# Nanobody mutations against a cupin domain

The target is a cupin type-2 domain-containing protein from Desulfarculaceae.

Target sequence: MLHKKADQLGFFTAQDGCLLAEVLHPSNDPMAGEISLARACLPPGQSTTPHRLEFLEIYYVLRGRGVLHQDGQAQEVGPESCVYLPPGSRQWIENTGLDDLVFLCVCHPAWRAEGDHPA

Starting nanobody, numbered sequentially: QVQLVESGGGLVQPGGRLRLSCAASGFTSNIYTMQWYRQSPGTERELVAAILLSRDRTDYGDSVKGRFTISRDNAKTTVYLEMNSLKPEDTATYYCSAINLGFDYWGRGTQVTVSS

The predicted pose of the binder on its target:
């Protein structure tokens, strides 16, 4: 069993500008190398920079309200929203509320820098 | 250790004024939002006021608009609640709250009592 608490993790500013903790990653944790899970936070008025991933990504919103953009499409999101983004999508998310926007990011294959490109 | 310390509560007559303070310490990253909540016995906590510290954007509960003002010091570590035209309905424990990295932090509360 591998157990972690997000409030005990180190947060850093990711390439896309969100405050991020790597919750589960095969490079950091004794786990199968197929997926990664991160917890991201965007304070009010902030957005990620657009990027493309070579792998799929799932967003699951825990707190706050925002708009997720994919290839010119826009989707309003809030708590319990779940969004699948296929590989190669030009994607970014904005915080449109007055609360922190908090979401999980699941990647398959596990996130790696070589597969994450500015767009 | 993260701490929020409220002060400034007390007993005041209807129509009176009070100023609450909340000092924040122990955070490892910038605090972006601070809030005041209040709770009377037998009720749920209700939002009184919120301030987005990076832009001084404010929001208020409907029952206090025009009477209460939230503000902050220049160092961004203390927020204030200026309470004017106090009514008996404002009697409650007032709690300071901060949101940091999407986590909620709470102070111990300060009592405000409005009675003649």
């Amino acid at each position: 069993m591998l157990h972690k608490k997000a409030d005990q993790l180190g947060f850093f500013t990711a390439q896309d500008g969100c405050l991020l903790a790597e919750v589960l990653h095969p490079s950091n944790d004794p786990m199968a190398g197929e997926i990664s899970l991160a917890r991201a936070c965007l304070p009010p008025g902030q957005s990620t920079t657009p990027h493309r991933l070579e792998f799929l990504e799932i967003y699951y919103v825990l707190r706050g309200r925002g708009v997720l953009h994919q290839d010119g499409q826009a989707q309003e999101v809030g708590p319990e929203s779940c969004v699948y983004l296929p590989p190669g999508s030009r994607q970014w998310i904005e915080n449109t509320g007055l609360d922190d926007l908090v979401f999980l990011c699941v990647c398959h294959p596990a996130w790696r820098a070589e597969g994450d490109h500015p767009a | 250790q993260v701490q929020l310390v409220e002060s400034g509560g007390g007993l005041v007559q209807p129509g009176g004024r009070l100023r609450l303070s909340c000092a924040a310490s122990g955070f490892t990253s910038n605090i972006y939002t601070m809030q005041w909540y209040r709770q009377s016995p037998g009720t749920e906590r209700e939002l009184v006021a919120a301030i987005l510290l990076s832009r001084d954007r404010t929001d208020y509960g409907d029952s206090v608009k025009g009477r209460f003002t939230i503000s902050r010091d220049n160092a961004k570590t203390t927020v204030y609640l200026e309470m004017n035209s106090l009514k008996p309905e404002d009697t409650a424990t007032y709690y300071c709250s901060a949101i940091n990295l999407g986590f909620d932090y709470w102070g111990r509360g300060t009592q405000v009592t409005v009675s003649s």

All structures and outcomes here come from computational prediction, not from measurements of binding.

## The CDR3 loop

How does the nanobody respond to F to Y at position 103? The calculation favors this mutant, which becomes the parent sequence. F103 rested against target A6, D7, F11 and R39. Tyrosine keeps all but A6 and adds hydrogen bonds to R39 and the D7 backbone, suggesting that its hydroxyl suits these polar surroundings.

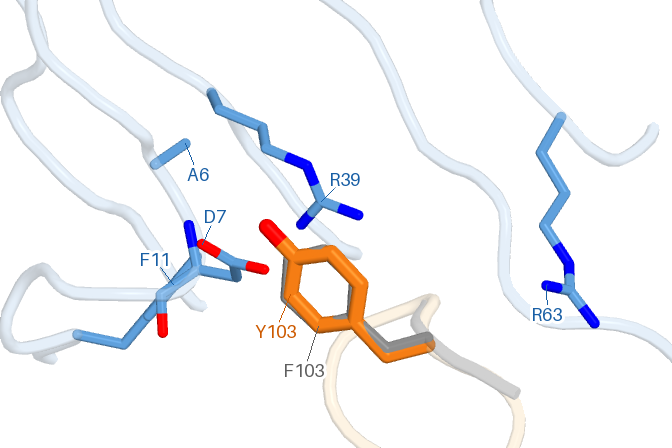
F to Y at 103 beside target D7, F11 and R39, with the old side chain gray, the new one orange and target residues blue. In every panel, a dashed line is a polar contact in that particular model; the description keeps to bonds found in a majority of the models.

What follows from L to Q at position 101? Affinity is expected to fall sharply, and the complex cannot be placed reliably. Leucine lay against target F11 and L19, with its backbone bonded to R39. A polar amide is probably a poor match for that hydrophobic patch.

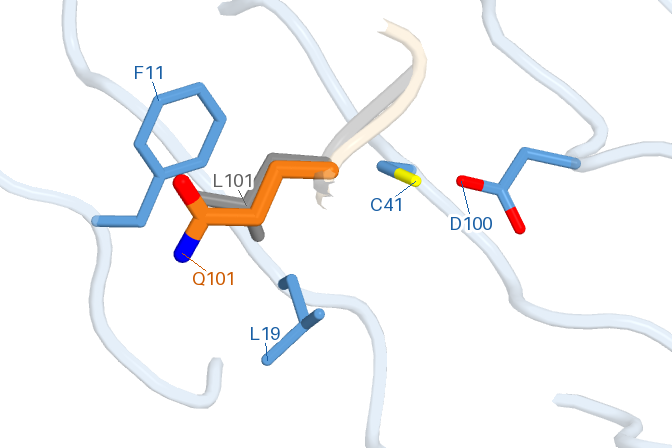
L to Q at 101 near target F11, L19 and C41.

And G to V at position 102? This mutant is strongly disfavored by the calculation, with no dependable binding geometry. Glycine's backbone hydrogen-bonds to target R63 and D100, and a branched side chain may prevent so close an approach.

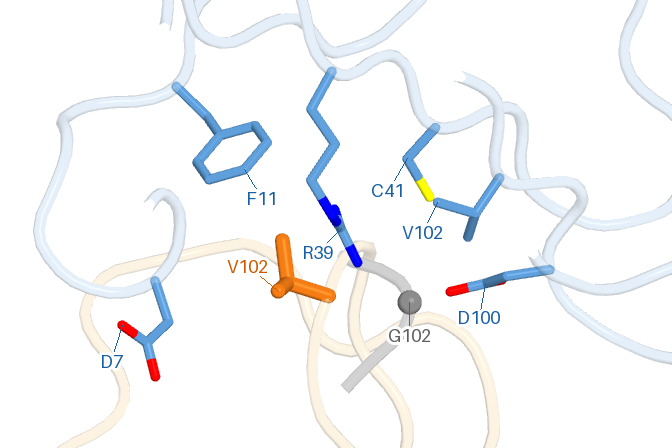
G to V at 102, overlaid on the parent's pose near target R39, C41 and D100.

## CDR2 and CDR3 around the target's L98–D100 loop

Does R to K at position 57, in CDR2, matter? The calculation is essentially indifferent, so the parent keeps arginine. R57 only grazed target L98, and lysine makes no lasting contact. Binder R55 also slips off target G45, without evident cost.

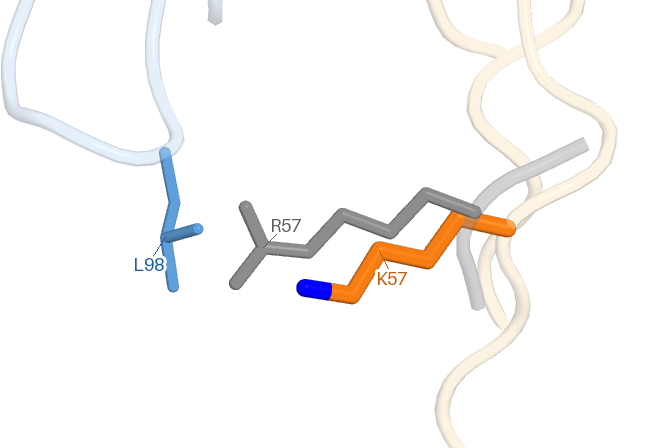
R to K at 57 beside target L98.

What happens with I to W at position 99 plus G to R at position 102? The pair is expected to reduce affinity greatly and yields no trustworthy complex. Binder I99 sat against target D100, while G102 bonded to R63 and D100. Both replacements add bulk, but their effects cannot be separated here.

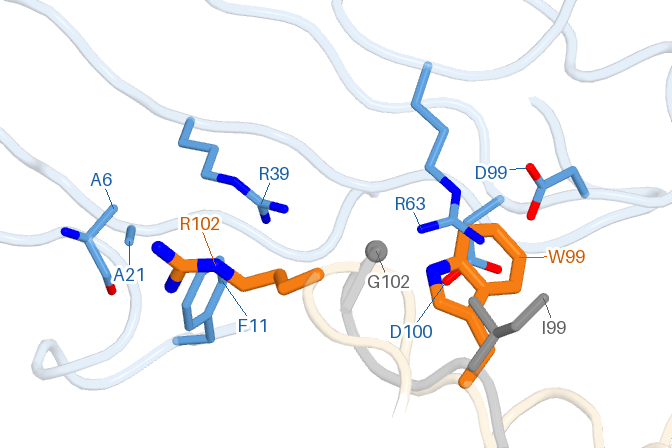
I to W at 99 and G to R at 102, overlaid on the parent's pose near target R39, R63 and D100.

How does I to F at position 99 fare alone? It is heavily disfavored, and the model cannot settle on a binding arrangement. Both residues are hydrophobic, so the space beside target D100 probably fits isoleucine's shape better than a rigid ring.

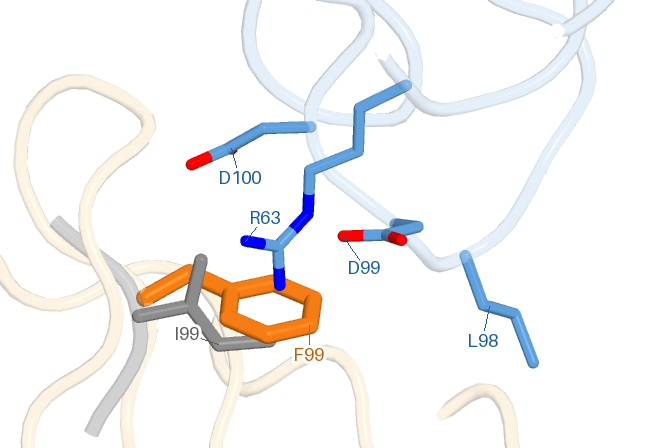
I to F at 99 near target R63, D99 and D100.

What about L to Y at position 52 with S to N at position 54? Together these CDR2 mutations are expected to enhance affinity, and both enter the parent sequence. Position 52 shifts from target P44 to L98. Serine had no stable contact, whereas N54 touches P44 and hydrogen-bonds to its backbone.

Binder Y32 also reaches P44, and binder R55 leaves target G45 to bond with the backbones of N95 and G97. The benefit may lie in this broader rearrangement, and neither mutation can be credited alone.

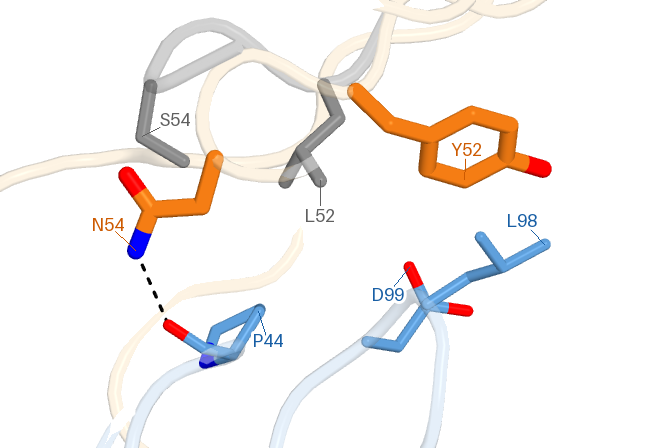
L to Y at 52 and S to N at 54 near target P44 and L98, with the old binder overlaid on the new pose.

## CDR3 and its neighbors

Where does G to Y at position 102 lead? The calculation disfavors it strongly and finds no convincing placement. Like valine, tyrosine presumably takes up room that the binder backbone needs to reach target R63 and D100.

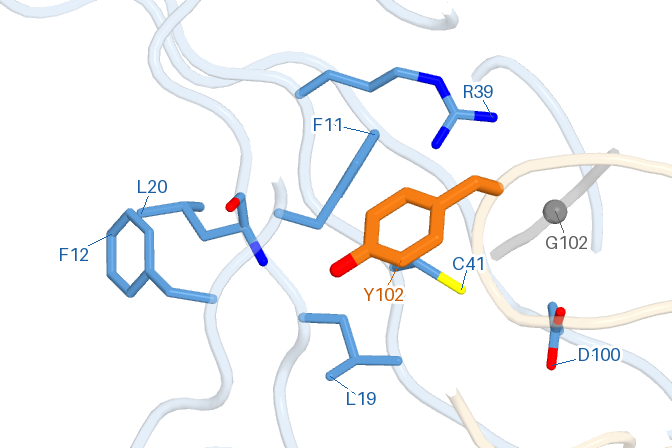
G to Y at 102, overlaid on the parent's pose near target F11, L19 and R39.

What is the effect of I to P at position 99? Affinity is expected to drop, though less than with phenylalanine. Isoleucine now nestles against target R63, D99 and D100, which proline only brushes. Binder L101 loses a backbone bond to target D100, and binder R55 its bond to N95. Proline may both underfill the site and distort the loop.

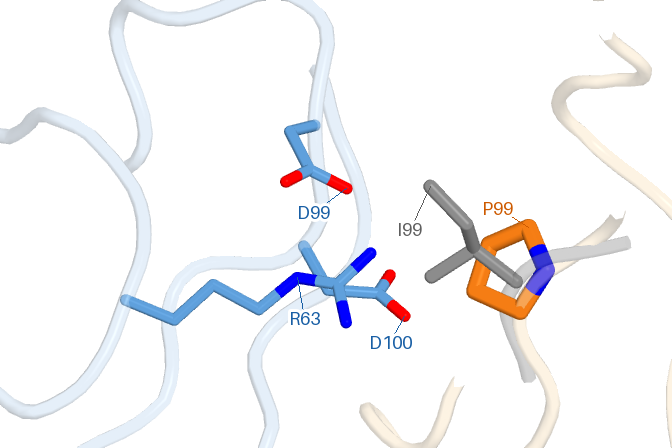
I to P at 99 beside target R63, D99 and D100.

How is Y to R at position 103 judged? It is disfavored by a wide margin. Arginine still touches target D7 and bonds to the A6 backbone, but gives up tyrosine's F11 contact and its bonds to D7 and R39. The binder R55 bond to target N95 also goes. Losing the ring while placing a positive charge near target R39 plausibly explains the result.

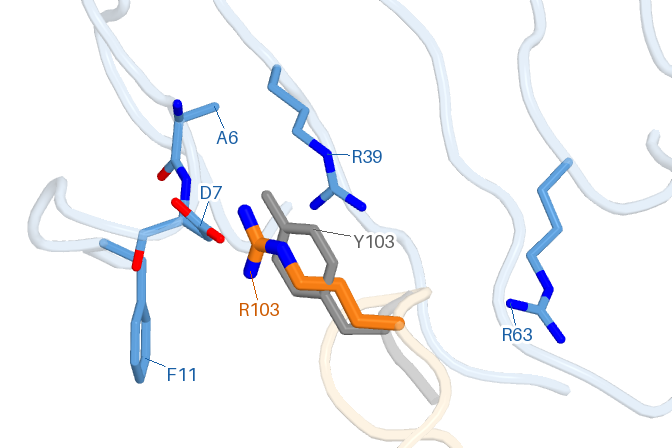
Y to R at 103 among target A6, D7, F11 and R39.

What comes of T to R at position 33, in CDR1, with I to E at position 99? A large reduction in affinity is expected. Binder R33 replaces threonine's hydrogen bond to target D99 with a salt bridge, and binder E99 forms another with target R63.

However, glutamate also sits near the acidic target D99 and D100, where isoleucine was neutral. Binder N54 loses target P44, and R55 its bond to N95. Repulsion and lost contacts may outweigh the salt bridges, though neither mutation is isolated.

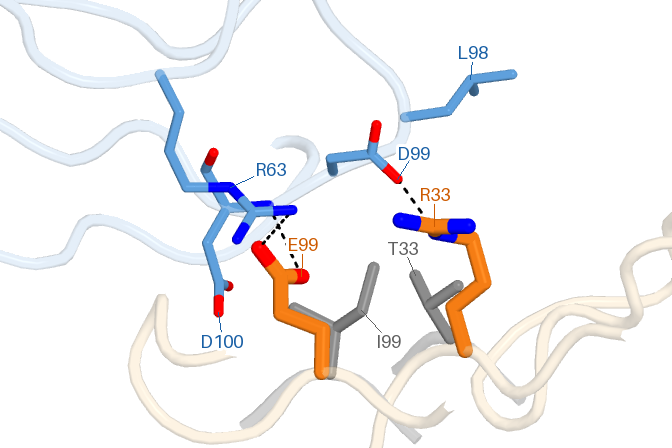
T to R at 33 and I to E at 99 near target R63, D99 and D100.

And G to F at position 102? This mutant is strongly disfavored, with its position on the target left uncertain. It resembles tyrosine without the hydroxyl, which suggests that having a sizable side chain is what disrupts glycine's backbone bonds to target R63 and D100.

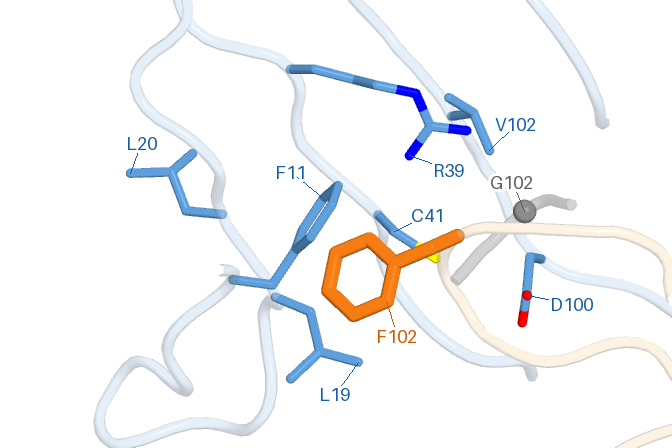
G to F at 102, overlaid on the parent's pose near target F11, L19 and R39.

## CDR1, CDR2 and the target's P43–G45 loop

What does R to M at position 55 do? It is favored by the calculation and is carried forward. Arginine touched target L98 and bonded to the N95 and G97 backbones. Methionine gives up those bonds but spreads across P44, G45 and L98, a largely nonpolar surface that likely suits a flexible hydrophobic chain. The gain comes despite looser contact of binder Y32 and N54 with target P44, and of binder I99 with target R63.

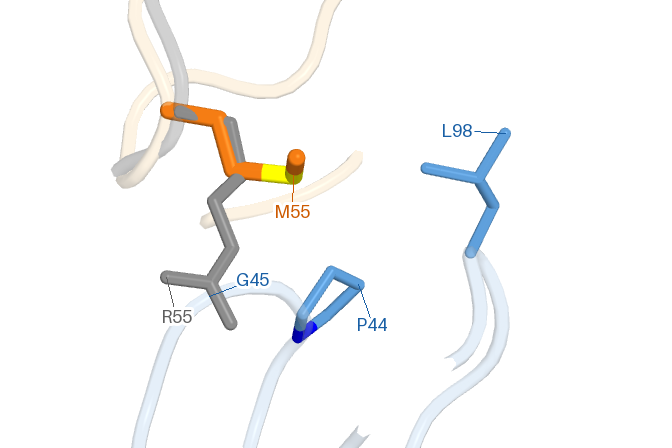
R to M at 55 near target P44, G45 and L98, with the old binder overlaid on the new pose.

How does S to F at position 29, in CDR1, turn out? Affinity is expected to decline steeply, and no reliable complex emerges. Serine had no persistent contact with the target, so the contacts do not explain this result.

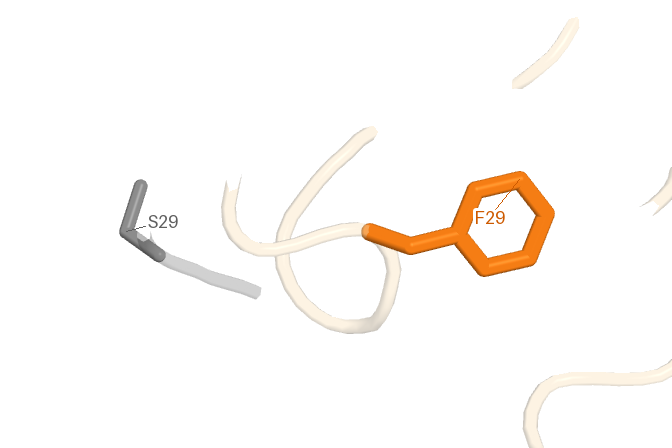
S to F at 29, overlaid on the parent's pose, with no target residue close enough to draw.

What if N to Y at position 54 accompanies Y to R at position 103? The calculation strongly disfavors the combination and cannot position it with confidence. In the parent, N54 bonded to the target P44 backbone, and Y103 to D7 and R39. Arginine at 103 was already costly alone, so this says little about tyrosine at 54.

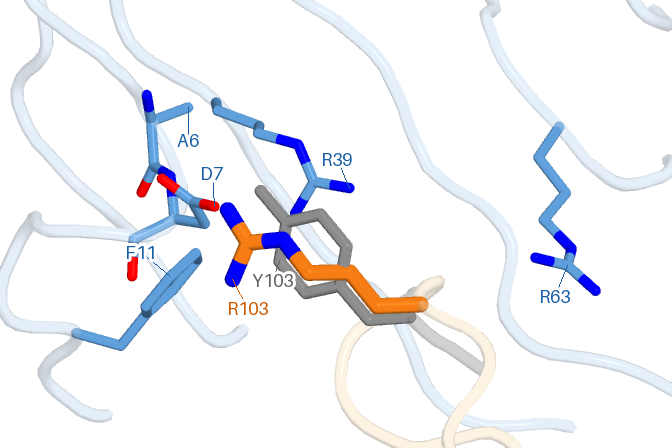
Y to R at 103, one of this mutant's two mutations, near target D7, F11 and R39.

What results from Y to S at position 32? This CDR1 mutation is expected to enhance affinity and joins the parent sequence. Serine keeps tyrosine's contact with target P43 and adds a hydrogen bond to target D100. The shorter side chain apparently puts its hydroxyl within reach of that aspartate.

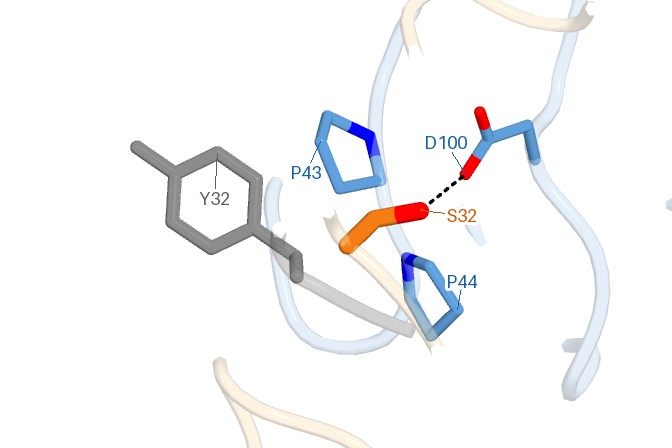
Y to S at 32 beside target P43, P44 and D100.

How does M to D at position 55 compare? It is strongly disfavored. Methionine covered target P44 and G45, whereas aspartate holds no consistent contact. It probably lacks both the reach of methionine or arginine and the nonpolar surface to lie against this loop.

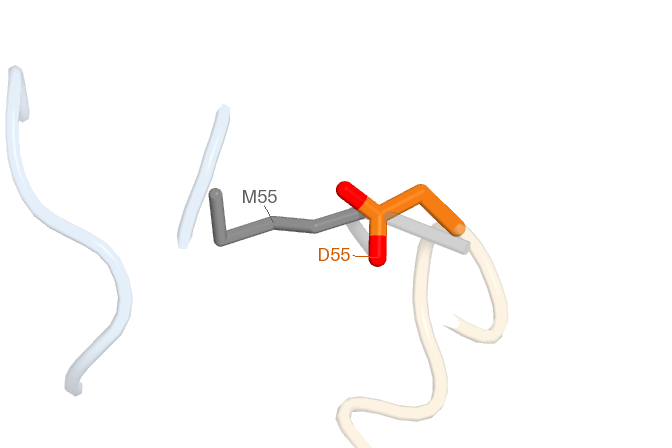
M to D at 55, with the old binder overlaid on the new pose and no target residue close enough to draw.

## What the target wants from a binder

The best design combines Y to S at position 32, L to Y at 52, S to N at 54, R to M at 55 and F to Y at 103. The calculation favors it greatly over the start and predicts its interface confidently.

Final nanobody: QVQLVESGGGLVQPGGRLRLSCAASGFTSNISTMQWYRQSPGTERELVAAIYLNMDRTDYGDSVKGRFTISRDNAKTTVYLEMNSLKPEDTATYYCSAINLGYDYWGRGTQVTVSS

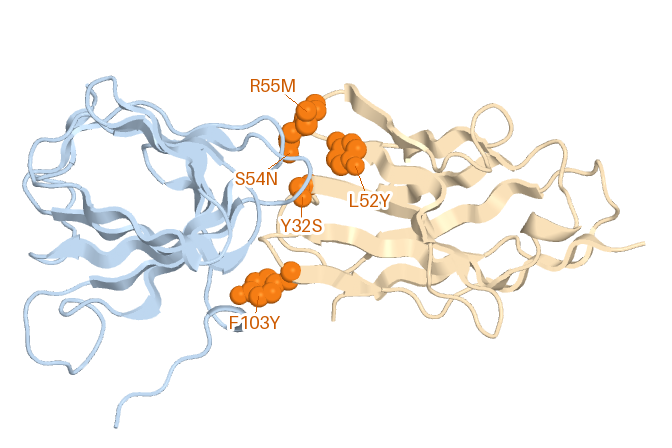
The final complex, with the target pale blue, the binder pale orange and side chains that differ from the start as orange spheres.

In CDR3, the predictions favor isoleucine at 99 against target D100, hydrophobic leucine at 101 against F11 and L19, and glycine at 102 for backbone bonds to R63 and D100. Tyrosine at 103 offers a ring and hydrogen bonding to target D7 and R39. Binder D104 forms a salt bridge with target R63, though it was never varied.

In CDR1 and CDR2, they favor a small hydroxyl at 32 for target D100 and a flexible nonpolar chain at 55 over P44 and G45. Binder Y52 and N54, which end up against target L98 and Q46 respectively, are supported only as a pair. Position 57 accepts arginine or lysine.

The predictions argue against replacing glycine at 102, and against a ring at 99, a polar amide at 101, a positive charge at 103, a short acid at 55 or phenylalanine at 29. New salt bridges are no guarantee of predicted gain when like charges lie close by.